Antibody Fv design against a DUF3703 protein from Massilia

The target was a DUF3703 domain-containing protein from Massilia, and the sequence used may represent just one domain of it.

Target sequence: MHPKLKRAYRAEMMAARRSYRKREDGSAMRHLEIAHVMAQQYVAPHVATHYWMLKIGLRRRSPLQVWGQLLRIVLGAIGSAVGTVPVGNTGGTNISMFRRLPVDPAIQRLLEK

The site combined helices near the target's N-terminus, a helix near its C-terminus and the loop leading into that helix. The binder was a 241-residue antibody Fv. Its heavy and light chains are marked HC and LC, each numbered sequentially, and residues with neither mark belong to the target.

Starting design: VH: QVQLVQSGAEVKKPGSSVKVSCKASGGSLSYSRVSWVRQAPGQGLEWMGWIIPTYDDTNYAQKFQGRVIITADESSNTAYMELNSLKSEDTAVYYCAKSDYFPGIRPDPGRIDGLQIWGQGTMVTVSS VL: DIVLTQTPLSLPVSLGDQASISCRSSQSLLHSNGNTYLHWYLQKPGQSPKLLIYKVSNRASGVPDRFSGSGSGTDFTLKISRVEAEDLGVYFCSQETPDLPITFGAGTKLELK

Backbone model:
Amino acid sequence: MHPKLKRAYRAEMMAARRSYRKREDGSAMRHLEIAHVMAQQYVAPHVATHYWMLKIGLRRRSPLQVWGQLLRIVLGAIGSAVGTVPVGNTGGTNISMFRRLPVDPAIQRLLEK
Amino acid sequence: QVQLVQSGAEVKKPGSSVKVSCKASGGSLSYSRVSWVRQAPGQGLEWMGWIIPTYDDTNYAQKFQGRVIITADESSNTAYMELNSLKSEDTAVYYCAKSDYFPGIRPDPGRIDGLQIWGQGTMVTVSS
Amino acid sequence: DIVLTQTPLSLPVSLGDQASISCRSSQSLLHSNGNTYLHWYLQKPGQSPKLLIYKVSNRASGVPDRFSGSGSGTDFTLKISRVEAEDLGVYFCSQETPDLPITFGAGTKLELK
């Protein structure tokens, strides 16, 4: 991650953690979705976004979210490691893990050096 | 509730530069888009550019490309607009204005759009 | 850039009158995400502009219900059902389509006869 992208990713992850501690799960998921789009090409940051989504699924007692996020941790790590990722995917269980989505122009510029 | 307070009026000579500050209080500029809009005396509103401080992402109106630099300092919660190579037609009130910014990853039907919070304006006079 | 044409440029009224202001864009403002980013601002003498209406028809916080917005595509209207003294000033329409330059109409001065 180049420094500008790393700062933005960290900002989103910190905002997600704050929202999670406040039990604002919708806000936490939104920040994680943004961070996920930023981190898809990098193994550790990508997996970290799914780990926090898993924590939300556990708190909500949602088997769909828990099982879905466990699978995404494994397959996401492999995809990031080999460079095969569905660009723009938000990482939630509400969409296919293979679905490509349009990237917001501000995030697109941030991903480009 | 967020307030934007701008730096004071300035008188400048042609060819010089001006840097206007816009400090937010009562809230953070994080996840905001800060726009700069100017208004010449007796005229309408003219957008100059914006910055998204969280991403350090800027966009400038074509008219000002190369002359305007918009920056933000998150530690001081302040945005800046610098306009170089001033001309007499740059005499105007310069406003900063804030809107909420979240990337368009999901629809948010409850989101308020538009320039919701405006600074008080900074008069910049350019005369020889 | 998207050009916004406001009519009329000056609108003399008596207090209690209904007022109607038109804004026409040079191209459709309907975004692919289904939103239309057409906004209305009021600038009272000696003050900064204030947001009145966002996304065609939504009133900003604290805006009285005598203000209403309507329209679609390229044609938009702001209506004031009963003009009050505090409504006098210049009204601007604005388009703020994502990632496009923001543009404003020339303004409509609402003034007493």
């Amino acid at each position: 991650m180049h420094p500008k992208l790393k700062r933005a990713y960290r900002a989103e992850m910190m905002a997600a953690r704050r929202s999670y501690r406040k039990r604002e799960d919708g806000s936490a998921m939104r920040h994680l979705e943004i961070a996920h789009v930023m981190a898809q090409q990098y193994v550790a940051p990508h997996v970290a976004t799914h780990y926090w989504m898993l924590k939300i699924g556990l708190r909500r007692r949602s088997p769909l979210q828990v099982w879905g996020q466990l699978l995404r941790i494994v397959l996401g790590a492999i995809g990031s490691a080999v460079g095969t990722v569905p660009v723009g995917n938000t990482g939630g269980t509400n969409i296919s893990m293979f679905r490509r989505l349009p990237v917001d122009p501000a995030i697109q510029r941030l991903l480009e050096k | 509730q967020v307030q934007l307070v701008q730096s004071g009026a300035e008188v400048k000579k042609p060819g010089s530069s001006v840097k206007v500050s816009c400090k937010a209080s009562g809230g953070s500029l994080s996840y905001s888009r800060v726009s700069w809009v100017r208004q010449a005396p007796g005229q309408g509103l003219e957008w100059m550019g914006w910055i998204i401080p969280t991403y350090d992402d800027t966009n400038y109106a074509q008219k000002f490309q190369g002359r305007v630099i918009i920056t933000a300092d998150e530690s001081s919660n302040t945005a800046y607009m610098e306009l170089n190579s001033l001309k007499s037609e740059d005499t105007a009130v310069y406003y900063c204005a804030k809107s909420d910014y979240f990337p368009g990853i999901r629809p948010d039907p409850g989101r308020i759009d538009g320039l919701q919070i405006w600074g008080q304006g900074t008069m910049v006079t350019v005369s020889s | 850039d998207i050009v916004l044409t406001q009519t009329p440029l000056s609108l003399p009224v008596s207090l209690g009158d209904q007022a109607s202001i038109s804004c026409r864009s040079s191209q459709s403002l309907l975004h692919s995400n289904g939103n239309t980013y057409l906004h209305w601002y009021l600038q009272k003498p000696g003050q900064s502009p204030k947001l009145l209406i966002y996304k065609v028809s939504n009133r900003a916080s604290g805006v009285p219900d005598r203000f209403s917005g309507s329209g679609s595509g390229t044609d938009f209207t702001l209506k004031i059902s009963r003009v009050e003294a505090e409504d006098l000033g210049v009204y601007f329409c604005s388009q703020e389509t994502p990632d496009l330059p923001i543009t404003f109409g020339a303004g409509t001065k609402l003034e007493l006869k």

All structures and outcomes here were computed, and no affinity was measured. Each step tested one mutation on the incumbent, the best design up to that point.

The first step was HC R106Y in CDR-H3, where the arginine lay against E33 and formed a salt bridge with it. The mutation was predicted to be helpful and entered the incumbent. The tyrosine left E33 and rested on L101 in the target's loop. Contact with this nonpolar residue may have been worth more than the ion pair, since water competes for charged groups.

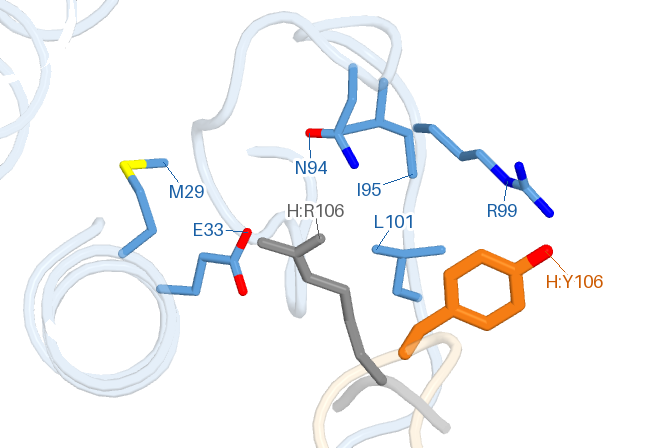
HC R106Y near E33, I95, R99 and L101, with the old side chain gray, the new one orange and target residues blue. Here and below, any dashes link polar atoms that lie close in one sampled model; only those that persist from model to model count as bonds in the text.

HC Y31R altered a CDR-H1 tyrosine that hydrogen-bonded to E12 and touched both E12 and H31. It was predicted to be harmless but no improvement, so the incumbent stood. Arginine made a salt bridge with E12 and still reached H31, apparently an even trade for the hydrogen bond.

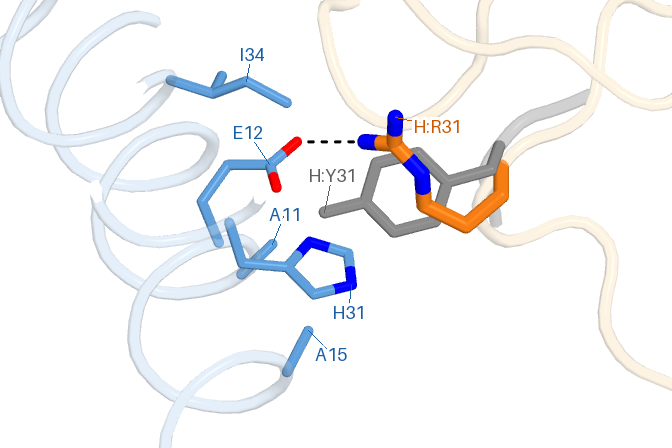
HC Y31R with A11, E12, A15 and H31.

In CDR-L3, LC D99E lengthened an aspartate that sat against P105 and paired with R109. This was predicted to be neutral and was not kept. Glutamate retained the P105 contact but lost the salt bridge, which suggests that the interface did not depend heavily on that pair.

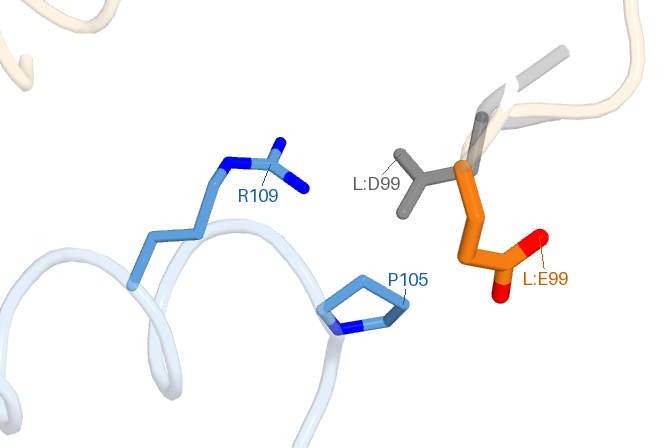
LC D99E beside P105 and R109.

HC Y31M returned to the tyrosine that touched E12 and H31. The prediction was again neutral, and tyrosine stayed. Methionine lay against A11 and E12, with no hydrogen bond or H31 contact. Nonpolar packing seemed able to make up for the polar link.

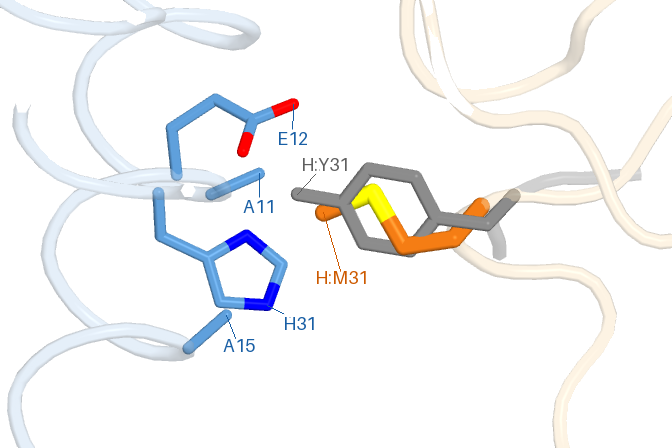
HC Y31M among A11, E12, A15 and H31.

HC P103H replaced the CDR-H3 proline nestled against I34, D104 and I107. It was predicted to be severely harmful and was discarded. Histidine touched I34 and made a backbone hydrogen bond to R30, but lost D104 and I107. Proline restricts the backbone and offers a compact nonpolar ring, and the larger, polar histidine probably failed to replace either property.

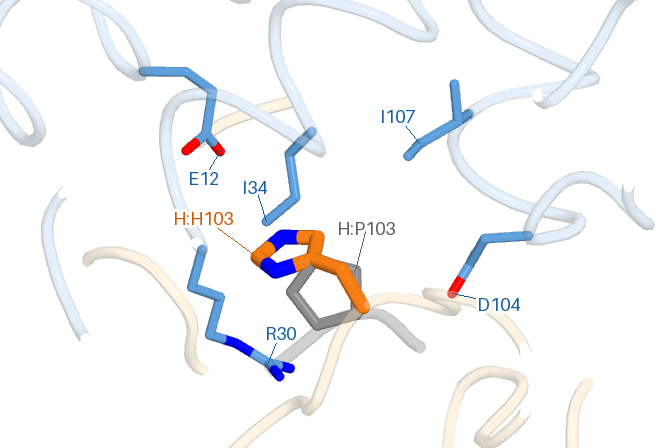
HC P103H with R30, I34, D104 and I107.

In CDR-H2, HC D57F changed an aspartate that touched A106 and formed a salt bridge with R109. The step was rejected, being predicted to be harmful. Phenylalanine lay against both residues but could not pair with the charge. Its bulky, rigid ring may have been a poor substitute in this spot.

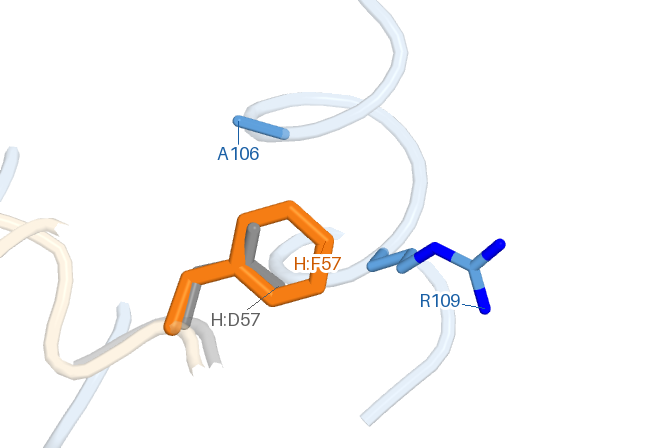
HC D57F next to A106 and R109.

HC Y101L removed a CDR-H3 tyrosine that hydrogen-bonded to D104. Predicted to be harmful, it was set aside. Leucine only grazed D104 and A106, and the Fv shifted on the target. HC W50 and HC T58 reached R109, and HC F102 reached D104, while HC P103 lost D104 and I107 and HC D56 left K4. The tyrosine had probably helped to seat the antibody.

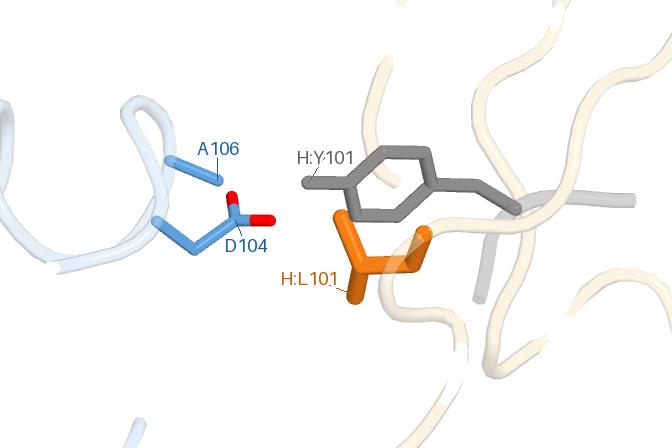
HC Y101L near D104 and A106.

HC D57L put leucine in place of the aspartate that contacted A106 and R109. It was predicted to be harmless, with no gain to justify keeping it. Leucine touched both residues and HC N59 also met R109, although LC D99 lost its salt bridge there and HC D56 lost K4. With neither acid paired to R109 and little change in outcome, the trouble with phenylalanine more likely lay in its size or shape than in the missing charge.

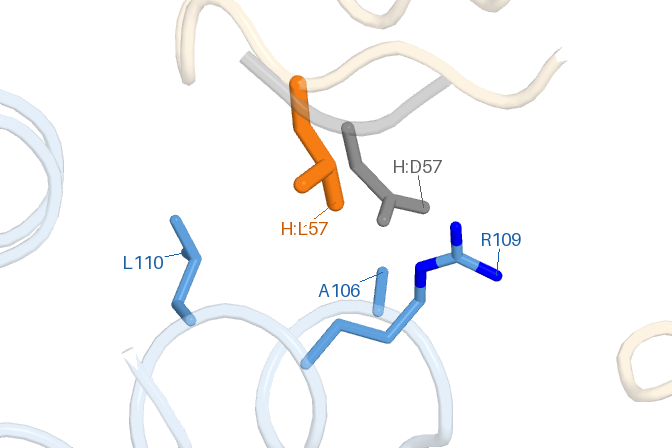
HC D57L with A106, R109 and L110.

HC Y31F removed just the hydroxyl from the tyrosine that hydrogen-bonded to E12 and lay on E12 and H31. This was predicted to be helpful, and the incumbent became HC Y31F/R106Y. The ring covered A11, E12, A15 and H31, while HC Y55 and HC Y101 gained contact with A106. A flat nonpolar ring probably suited the alanine-rich surface, covering more of it than tyrosine, arginine or methionine had. HC Y55 had also reached A106 in several neutral steps, so that contact was unlikely to explain the gain.

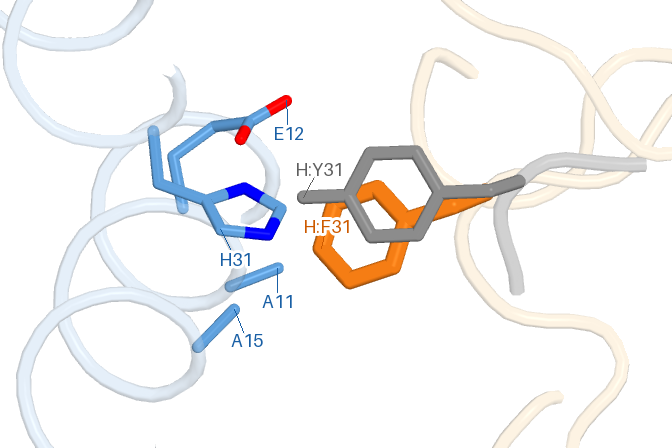
HC Y31F against A11, E12, A15 and H31.

HC P103K revisited the proline, which now made a backbone hydrogen bond to R30 besides touching I34, D104 and I107. Lysine was predicted to be harmful and was dropped. It formed a salt bridge with D104 but gave up the proline's other contacts. HC G104 also lost its backbone hydrogen bond to D104, HC I105 left I34, and LC D99 parted from R109. As with histidine, the result suggested that a new polar bond could not replace the proline's fit and its hold on the loop.

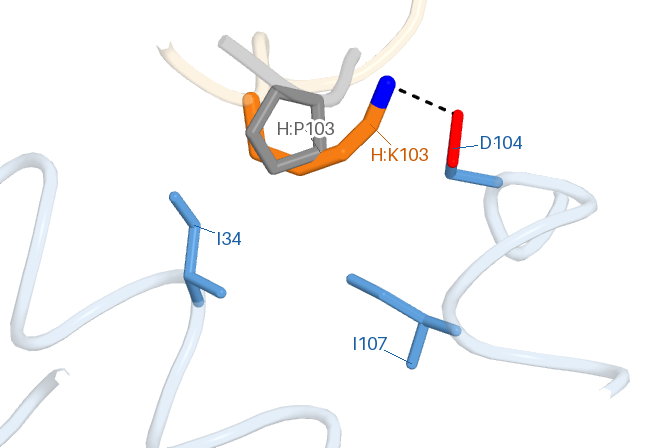
HC P103K among I34, D104 and I107.

HC Y55L replaced a CDR-H2 tyrosine that touched A8, M38, A106 and L110 and hydrogen-bonded to E12. The mutation was predicted to be harmful, leaving the incumbent unchanged. Leucine kept only A106. HC D56 gained a backbone hydrogen bond to K113 and HC D57 touched A106, while HC Y101 lost that alanine. Shorter and lacking a hydroxyl, leucine apparently could not span the helices as tyrosine had.

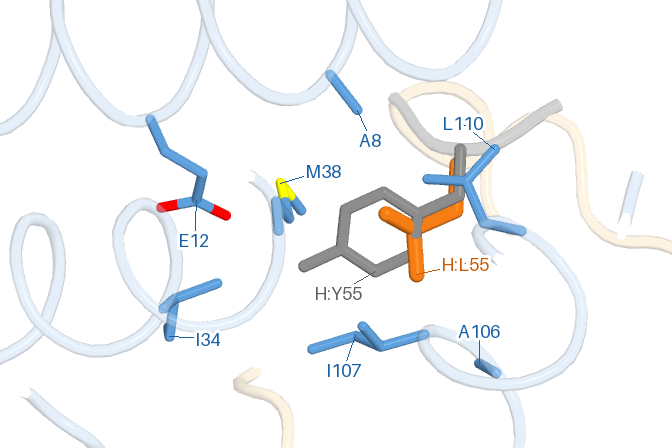
HC Y55L with A8, E12, M38, A106 and L110.

HC D108F exchanged the CDR-H3 aspartate that formed a salt bridge with R30. It was predicted to be neutral and was not carried forward. Phenylalanine found no lasting partner on the target, and HC Y106 lost a contact with P102. The ion pair therefore seemed to contribute little.

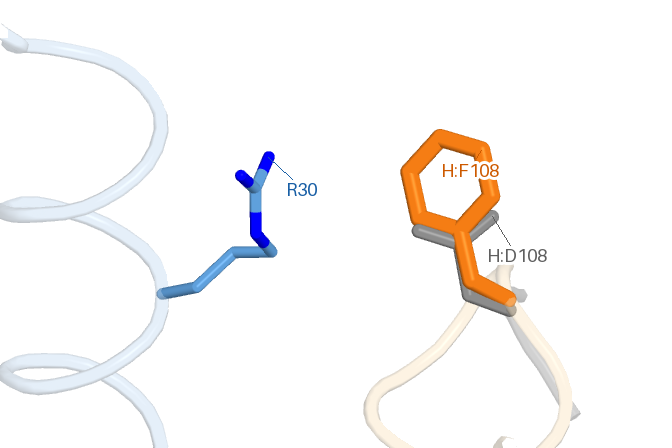
HC D108F near R30.

HC Y101M tested methionine in place of the tyrosine that hydrogen-bonded to D104 and now also touched A106. This was predicted to be harmful, so tyrosine remained. Methionine merely brushed E12, and the Fv moved. LC P98 met P105, HC Y55 left A106, and HC D56 lost its packing and salt bridge with K4. Both nonaromatic replacements had displaced the antibody, suggesting that the tyrosine acted as a brace.

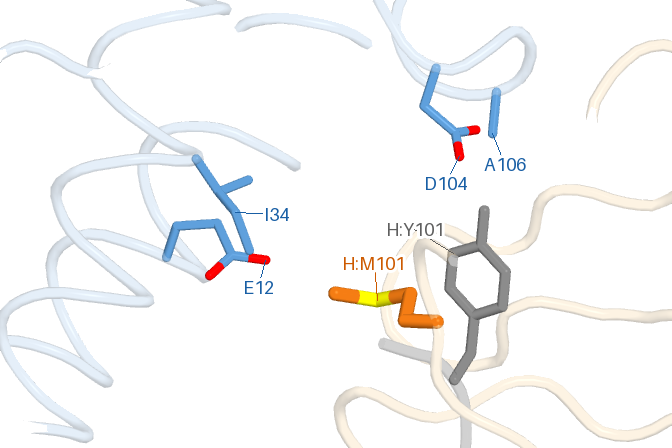
HC Y101M with E12, I34, D104 and A106.

HC Y106Q changed the tyrosine introduced earlier, which lay against L101 and P102. Glutamine was predicted to be harmless but no better, and was not adopted. It kept both contacts. The position apparently needed no aromatic ring, and an uncharged side chain able to lie along the target's loop may have been enough.

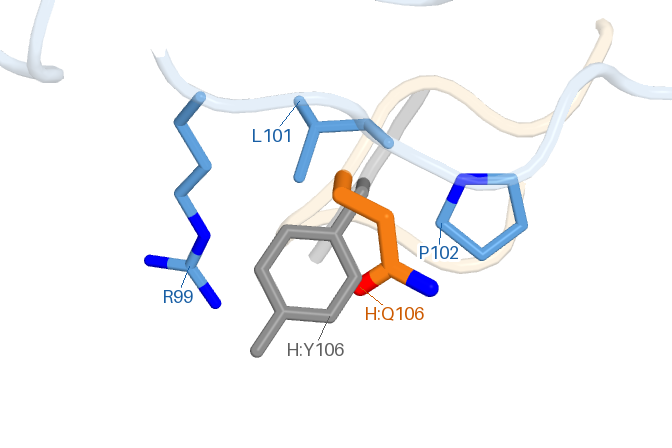
HC Y106Q beside R99, L101 and P102.

HC I52F enlarged a CDR-H2 isoleucine that only just reached A106. It was predicted to be helpful and joined the incumbent. Phenylalanine made no consistent target contact. Meanwhile HC Y101 lost its hydrogen bond to D104, HC P103 left I34, and LC D99 came close to the like-charged D104. These contacts do not explain the gain, though the ring may have supported the neighboring antibody loops.

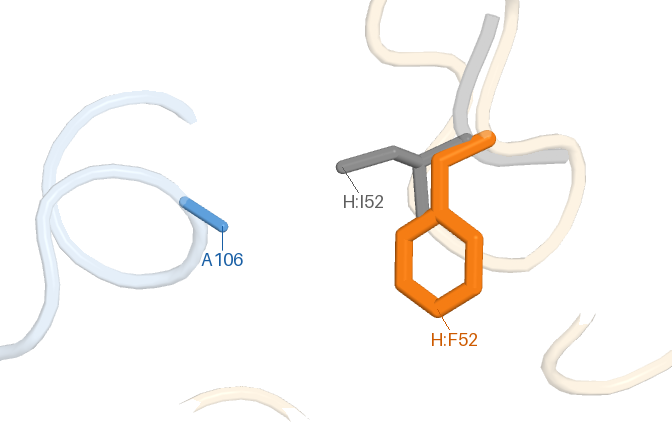
HC I52F near A106.

The best design overall was HC Y31F/I52F/R106Y, with the light chain unchanged. Its interface was modelled with confidence and was predicted to be far better than that of the starting design.

Final design: VH: QVQLVQSGAEVKKPGSSVKVSCKASGGSLSFSRVSWVRQAPGQGLEWMGWIFPTYDDTNYAQKFQGRVIITADESSNTAYMELNSLKSEDTAVYYCAKSDYFPGIYPDPGRIDGLQIWGQGTMVTVSS VL: DIVLTQTPLSLPVSLGDQASISCRSSQSLLHSNGNTYLHWYLQKPGQSPKLLIYKVSNRASGVPDRFSGSGSGTDFTLKISRVEAEDLGVYFCSQETPDLPITFGAGTKLELK

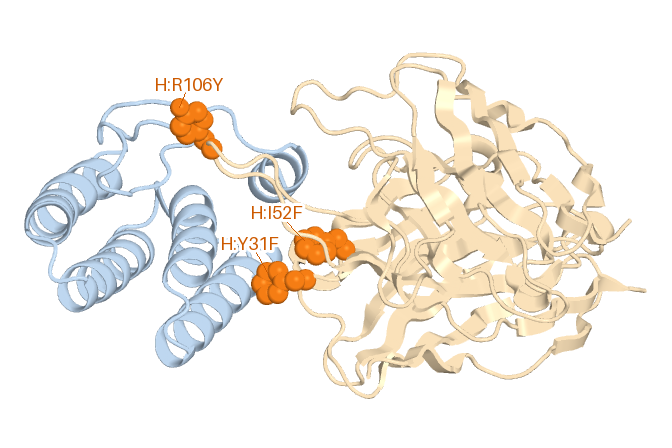
The whole final complex, with the target pale blue, the binder pale orange and the side chains that differ from the start shown as orange spheres.

Against this target, the predictions favored rings that fitted its helices. The positions that appeared to carry the interface were HC Y55, reaching from A8, E12 and M38 to A106, I107 and L110, HC P103 against D104 and I107, and HC Y101 on A106. The last probably mattered more for its ring than for its hydrogen bond, which the best design lacked. Phenylalanine was preferred at HC 31, over A11, E12, A15 and H31, and for unclear reasons at HC 52. HC 106 favored an uncharged tyrosine or glutamine against L101. HC G104 and HC I105 also held contacts but were never varied.

The predictions argued against histidine or lysine at HC 103, leucine at HC 55, leucine or methionine at HC 101, and phenylalanine at HC 57. Salt bridges to E33, R30 and R109 could be lost without a predicted penalty, and new ones to E12 and D104 brought no predicted gain, so packing was a better guide here than charge pairing.